Researcher: The target is a bacterial CopG family transcriptional regulator, with the sequence MPEAEKITINMNVVDLGKVDLLVEEGFYSNRTDFIRTAIRNQLNRHDDEVRTSMSRRELAIGVISYDRAELEWHAEAGERLNIALTGLLSIASDVSPELARQTIQSIKIVGVFRASKAVKDALADRTH

The starting minibinder is SLNFSLERMAAALAYIVENGRPSERELREAERIFIEMFRKDGGDEEEIEQSRNLFRYLREELQ

Backbone model:
């Protein structure tokens, strides 16, 4: 393990209270864990900002959901969706297989694709 | 309320992306929240396995 040096800092009691809540919720093992993580994250932001920025631009990370009303809007506009996502794609149960095929041209997903079996089957030939 | 689970899952992913290079602890906690929301929302074991595979991928890509 690398050698550690002790530092002493004064912190706002409200901020410490928030840190304690995060420790209680299980995000961190203790206050020291939070502080070390925060410092490491700040150092990494300065060292890797360009690399991190490129990663975010190349990875569409998030959650996308569509319901019937949204897909009907695209269908009426004659629009088709090309979905590329790292995360969760959710298609609501009120979406028919026919509407899904009419409005979704391609799906590239790394993660979870949540939809009815009928919709998943209908989109299987365009899901990668 | 139907979208509450989706909002929590999106927040977990945003948390790791916002911090740039997430720690293993941050990824583990985001994964825990993500899977717990699936279980609360009636997700099956296949969706839970897909969620674990997602976070395996994110560990490879973001660390």
């Amino acid at each position: 393990m690398p050698e550690a040096e002790k530092i002493t800092i004064n912190m706002n009691v409200v901020d410490l209270g928030k840190v304690d809540l995060l420790v209680e919720e299980g995000f961190y093992s203790n206050r020291t864990d939070f502080i070390r993580t925060a410092i490491r994250n700040q150092l990494n932001r300065h060292d890797d900002e360009v690399r991190t920025s490129m990663s975010r631009r190349e990875l569409a990370i998030g959650v996308i959901s569509y319901d019937r009303a949204e897909l009907e809007w695209h269908a009426e506009a004659g629009e088709r969706l090309n979905i590329a996502l790292t995360g969760l794609l959710s298609i609501a149960s009120d979406v028919s297989p026919e509407l899904a095929r009419q409005t979704i041209q391609s799906i590239k997903i790394v993660g979870v694709f949540r939809a009815s079996k009928a919709v998943k089957d209908a989109l299987a030939d365009r899901t990668h | 309320s139907l979208n509450f689970s989706l909002e929590r899952m999106a927040a977990a992913l945003a948390y790791i992306v916002e911090n740039g290079r997430p720690s293993e602890r941050e990824l583990r906690e985001a994964e825990r929240i993500f899977i717990e929301m699936f279980r609360k929302d009636g997700g099956d074991e296949e969706e839970i396995e897909q969620s674990r595979n997602l976070f395996r991928y994110l560990r490879e890509e973001l660390q």

Modeller: All the structures here are computed, so every effect on binding is a prediction rather than a measurement.

Researcher: Would Y15W+E47L+L54P+Y57H leave binding unaffected?

Modeller: No, predicted binding drops sharply, with no reliable pose. In the starting binder, helix 3 uses E47 for a salt bridge to target R114, L54 to cover target T86, G87 and G111, and Y57 to meet target T86 and V110. Y15 has no lasting contact. Losing the charge and putting proline in that helix could both hurt, but their effects can't be separated.

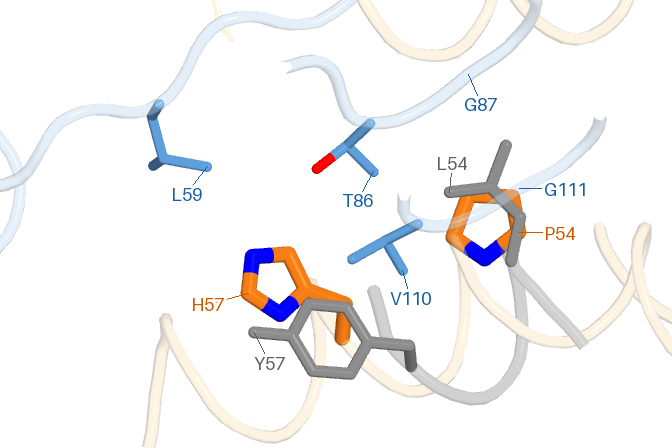
L54P and Y57H near target T86, G87, V110 and G111, with old side chains gray, new ones orange and target residues blue. Only one of the repeated predictions is pictured each time, with dashes for its possible hydrogen bonds; a bond that most other predictions lack is treated as absent in the text.

Researcher: Is F34I a favourable change?

Modeller: No, it's predicted to be unfavourable. F34, in binder helix 2, only grazes target L88 and V112. Isoleucine loses even that, and the pose shifts. The ring's longer reach may help seat the binder.

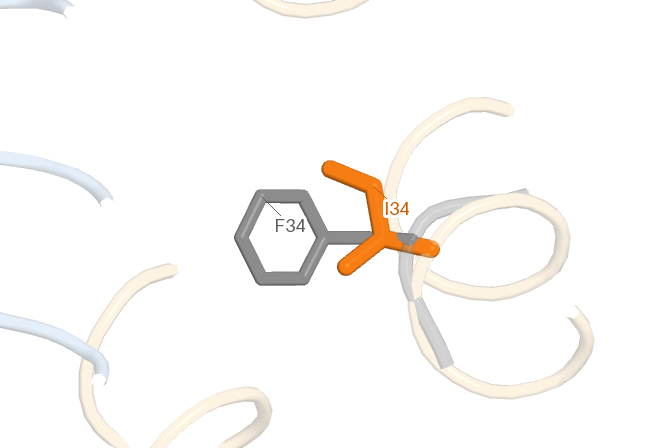
F34I, with the old binder laid onto the new pose and no target residue near enough to draw.

Researcher: What verdict would you give N19L+E29H+E47D+L62F?

Modeller: Favourable; predicted binding rises, and this mutant becomes the running best. Three previously idle binder positions find partners. L19 brushes target T37 and N41, H29 lies against target G26 and F27 and hydrogen-bonds to the G26 backbone, and F62 rests on target R56. D47 keeps the salt bridge to target R114 but leaves V112.

Elsewhere, binder R8 pairs with target E25, and binder A12 and Y15 reach target F27, while binder D41 loses a backbone hydrogen bond with target R114. The broader footprint may explain the gain, though no single mutation can be credited.

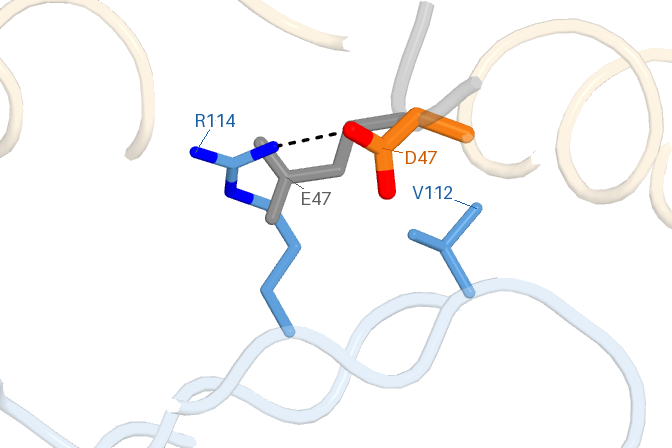
E47D beside target V112 and R114.

Researcher: Is binding indifferent to M9D on that background?

Modeller: No, it's expected to fall steeply, and the binder has no dependable placement. M9, in helix 1, sits against target L88. Aspartate probably fails because it puts a short, charged group that needs water where a nonpolar chain met leucine.

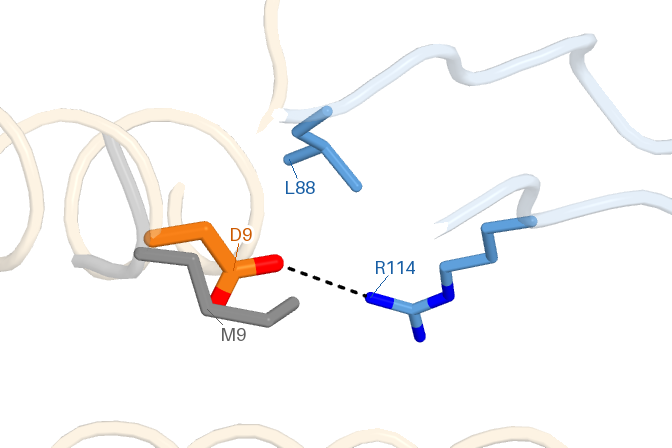
M9D with target L88 and R114.

Researcher: Could you say whether A10L helps?

Modeller: It's strongly unfavourable in the prediction. Binder A10 touches just target V63, whereas leucine also reaches I61, G87 and L88. But the pose moves: binder L13 leaves target G62, and binder Y15 trades target F27 and Y28 for K18. New contacts from binder R8 to target E24 and binder M9 to target F27 don't compensate. The branched side chain seems to gain its contacts by displacing helix 1.

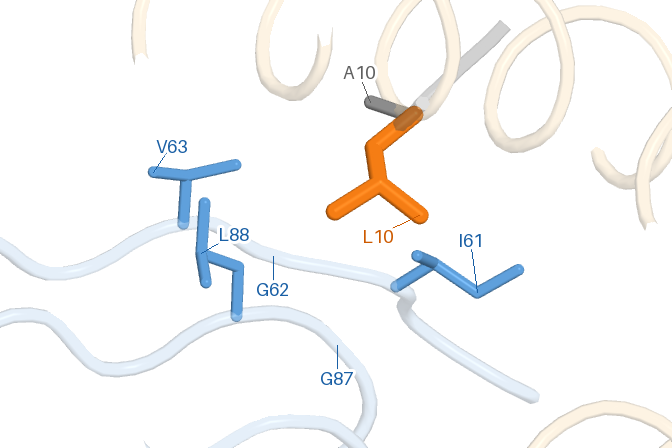
A10L among target I61, G62, V63, G87 and L88.

Researcher: And your verdict on A10Q+I33V?

Modeller: Neutral; predicted binding is about flat, so neither is carried forward. Binder Q10 still meets target V63, and V33, in helix 2, meets target F27 as isoleucine did. Position 10 can therefore hold something larger than alanine, perhaps because glutamine is unbranched near the backbone and can turn toward water.

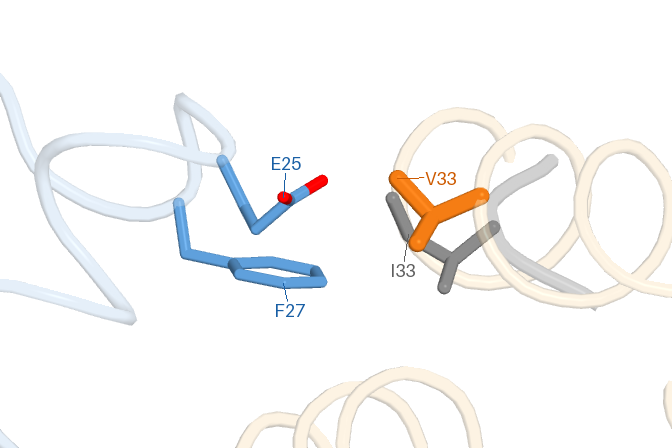
I33V near target E25 and F27.

Researcher: Does R8F+F34L+Y57W+F62L leave binding as it is?

Modeller: No, the model predicts a large loss and finds no convincing pose. The mutant removes binder R8's salt bridge to target E25, along with the rings of F34 on target L88 and F62 on target R56. It also enlarges binder Y57, which lay against target L59, T86 and V110. Any of these could contribute.

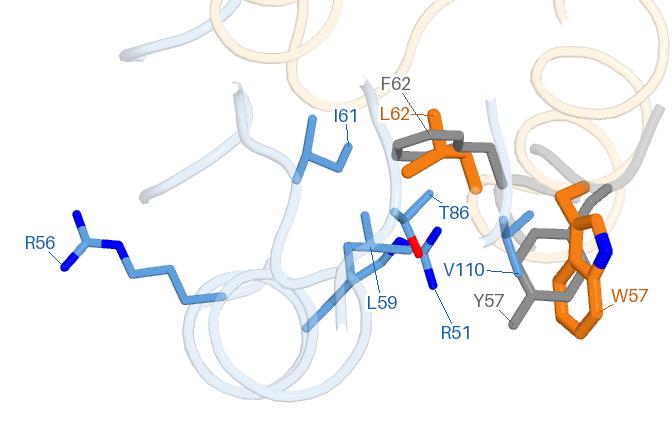
Y57W and F62L with target R56, L59, I61, T86 and V110.

Researcher: Is A12D+R21M+F38Y+L58Y a change for the better?

Modeller: No, it's predicted to be far worse, with the binder's position unresolved. Binder A12 lay on target F27, and binder F38 on target L88, V112 and R114, so both mutations bring polar groups to packed surfaces. Binder R21 only skimmed target D48, as binder L58 did target I61 and T86. Burying polar groups may be costly, but the cause isn't isolated.

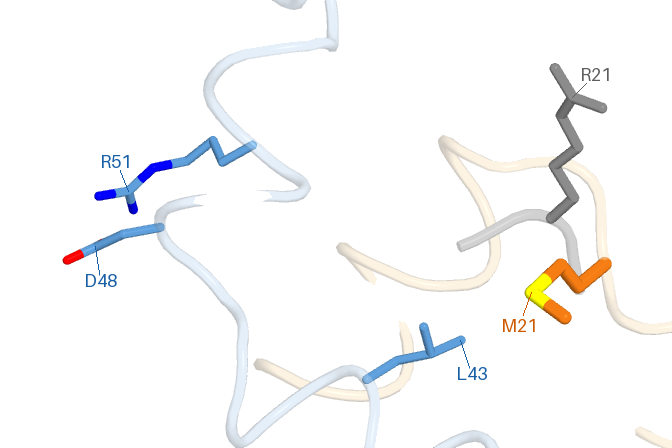
R21M near target L43, D48 and R51.

Researcher: How would you judge E18S+E46F+Q50E+E61R?

Modeller: Unfavourable; computed binding goes down. Binder S18 loses glutamate's salt bridge to target R45, and binder F62 comes off target R56. In helix 3, F46 still just grazes target K120, R61 still meets target L59, and E50 keeps glutamine's packing on target V112 and hydrogen bond to the F113 backbone. The two lost contacts are plausible causes.

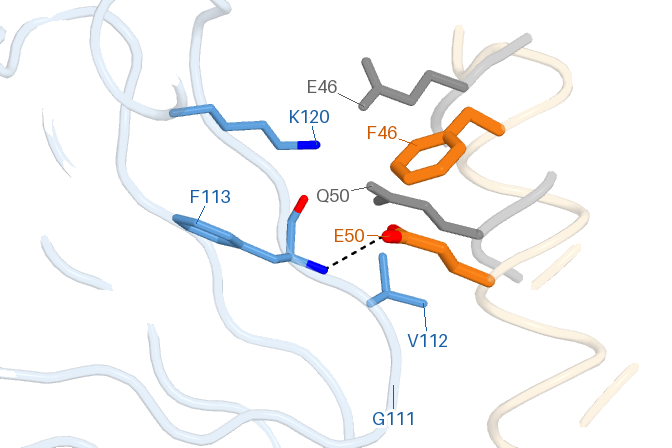
Q50E and E46F with target G111, V112, F113 and K120.

Researcher: Would binding be unchanged with Q50W alone?

Modeller: No, it's predicted to fall heavily, leaving no credible pose. Binder Q50 fits against target V112 while hydrogen-bonding to the backbone of target F113. Glutamate, nearly the same shape, kept both contacts, so I infer that tryptophan's rigid double ring doesn't fit along this strand.

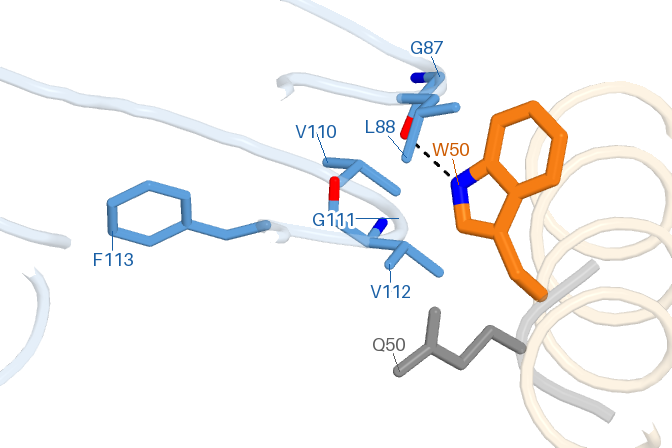
Q50W beside target G87, L88 and V110 through F113.

Researcher: Does R8S+A10G+L58V+F62Y favour binding?

Modeller: No, it's expected to be much weaker, and no pose is trustworthy. The binder gives up R8's charge pairing with target E25 and A10's methyl against target V63. Position 58, marginal near target I61 and T86, shrinks, and the ring on target R56 gains a hydroxyl. Glycine and valine also favour helices less than the residues they replace, so the fold may suffer too.

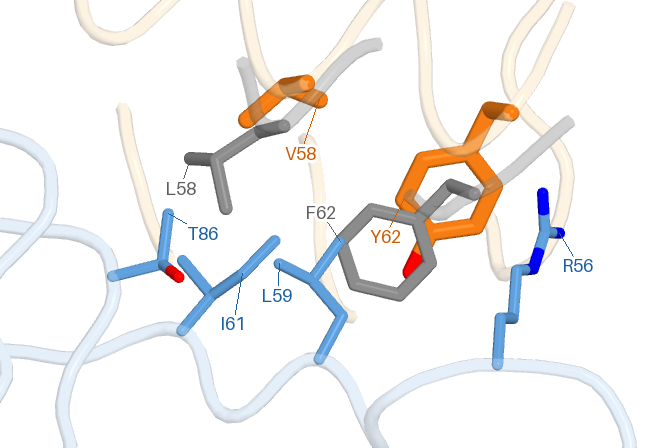
F62Y and L58V near target R56, L59, I61 and T86.

Researcher: What's the verdict on V17I+E46K+L54M+E61K?

Modeller: Strongly unfavourable by prediction, with no well-defined complex. Binder V17 met target I61, and binder L54 covered target T86, G87 and G111. Glycines expose the backbone, so even a conservative swap might spoil that close fit. Binder E46, by target K120, and E61, on target L59, both reverse charge, which could add repulsion. The contacts don't identify a culprit.

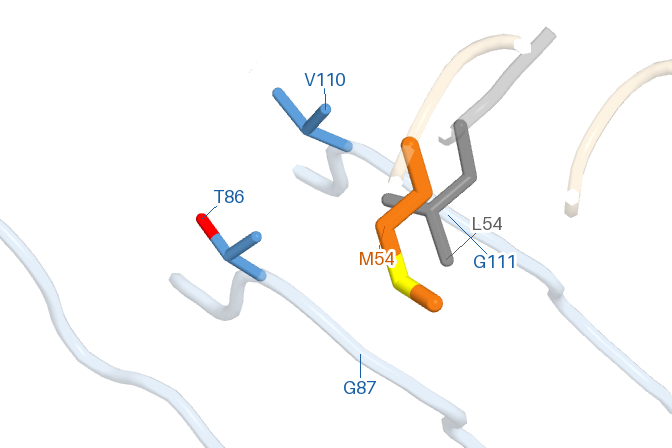
L54M against target T86, G87, V110 and G111.

Researcher: Is it true that L6M+I33V makes no difference?

Modeller: No, predicted binding improves, making this the running best. In helix 1, L6 lay on target L88 and S90, whereas M6 lies on V63 and S65. The pose shifts, with binder L2 joining target V63 and binder S1 making a backbone hydrogen bond with target E70. Meanwhile binder V33 leaves target F27, F34 leaves target L88, and F62 leaves target R56. Flexible methionine may let the N-terminus settle, but neither mutation appears alone, so the credit stays with the pair.

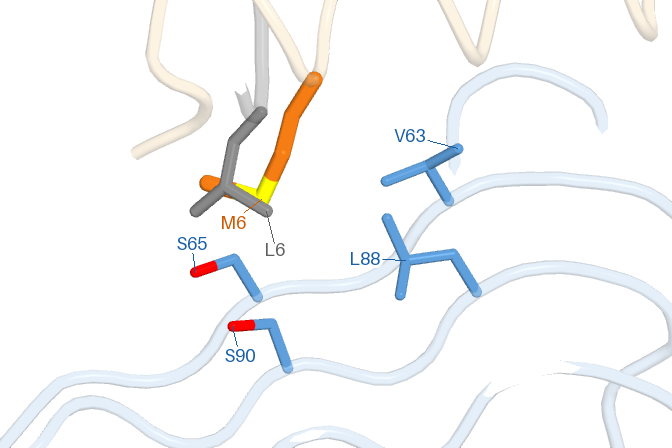
L6M with target V63, S65, L88 and S90.

Researcher: Would you call F34I+Q50N favourable?

Modeller: No, the predicted loss is large and the pose is uncertain. Binder F34 had slight contact with target L88, and binder Q50 rested on target V112. Both replacements have less reach. F34I already hurt on the starting binder, and asparagine may fall short of the target strand, though its share is unknown.

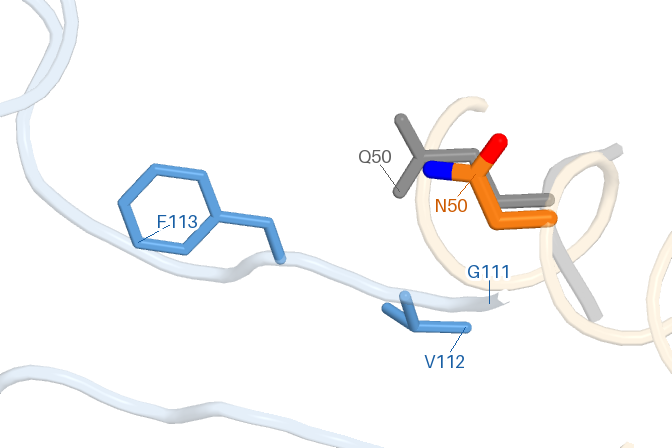
Q50N near target G111, V112 and F113, with the mutant laid onto the earlier design's pose.

Researcher: Where do you come down on F38L?

Modeller: Very favourable; predicted binding rises greatly, and it becomes the running best. F38, in binder helix 2, spanned target L88, V112 and R114. Leucine touches only V112, but binder F34, a turn away, now packs against target L88. A smaller side chain that is still nonpolar probably lets the helix sit more snugly.

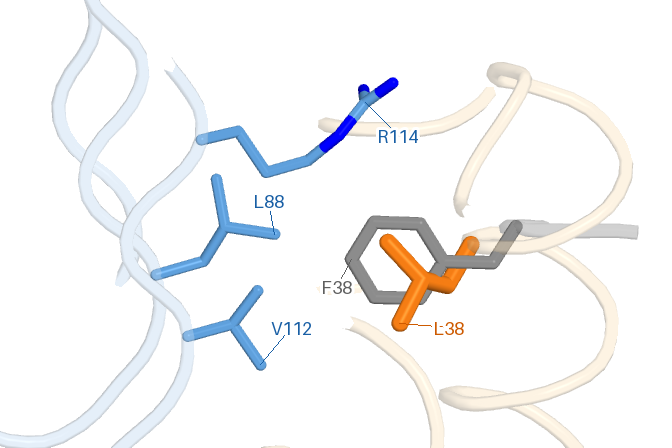
F38L beside target L88, V112 and R114.

Researcher: Would E7R+D47E+Y57F+F62L leave binding level?

Modeller: No, it's predicted to drop, so none of these is kept. Binder position 7 has no regular partner either way. Binder E47 retains the salt bridge to target R114 but not aspartate's packing against it, and binder L62 loses the ring's contact with target I61. Binder F57 adds target L59 to T86 and V110, while binder L58 gains target T86 and E61 gains target L59.

However, binder M6 leaves target S65, L38 leaves target V112, and D41 loses its backbone hydrogen bond with target R114. Helix 3 may be gaining contacts at the other helices' expense.

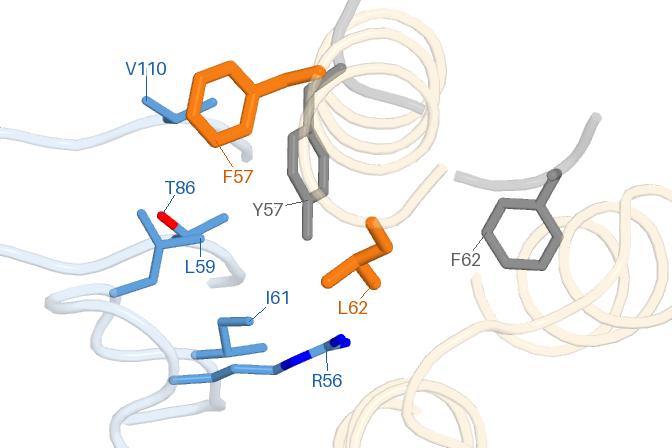
Y57F and F62L with target R56, L59, I61, T86 and V110.

Researcher: Which design is best overall?

Modeller: The one carrying L6M+N19L+E29H+I33V+F38L+E47D+L62F. Its interface is confidently modelled, and it's predicted to bind far better than the start. Its sequence is SLNFSMERMAAALAYIVELGRPSERELRHAERVFIEMLRKDGGDEEDIEQSRNLFRYLREEFQ

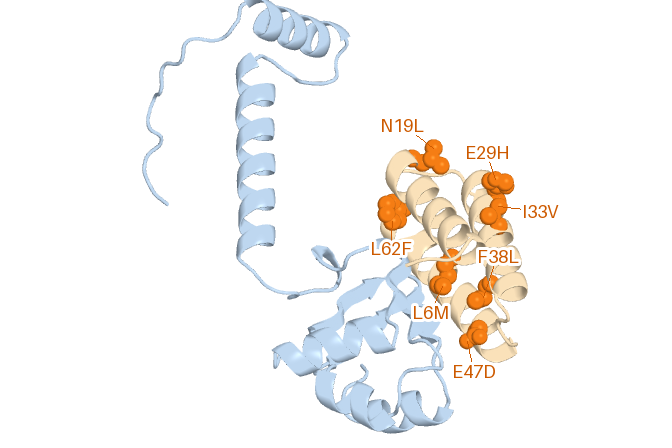
The final complex, with the target pale blue, the binder pale orange and side chains that differ from the start as orange spheres.

Researcher: What does this target want from a binder?

Modeller: The predictions favour closely fitted nonpolar side chains over its strands. Binder L2, M6, A10, L13 and V17 cover target I61 through V63, while binder M9 and F34 meet target L88, and binder L38 meets target V112. Binder L54 lies over target G87 and G111, with aromatic Y57 on target T86 and V110, and F62 on target I61.

Polar contacts complete the modelled interface. The binder's acidic D41 and D47 pair with target R114, its E61 pairs with target R56, and its slender Q50 hydrogen-bonds to the target F113 backbone.

On the binder, the clearest predicted preferences are to keep the ring at 34, choose leucine over phenylalanine at 38, and avoid aspartate at 9, leucine at 10 and tryptophan at 50. Extra bulk is favoured only where it leaves the neighbouring contacts in place.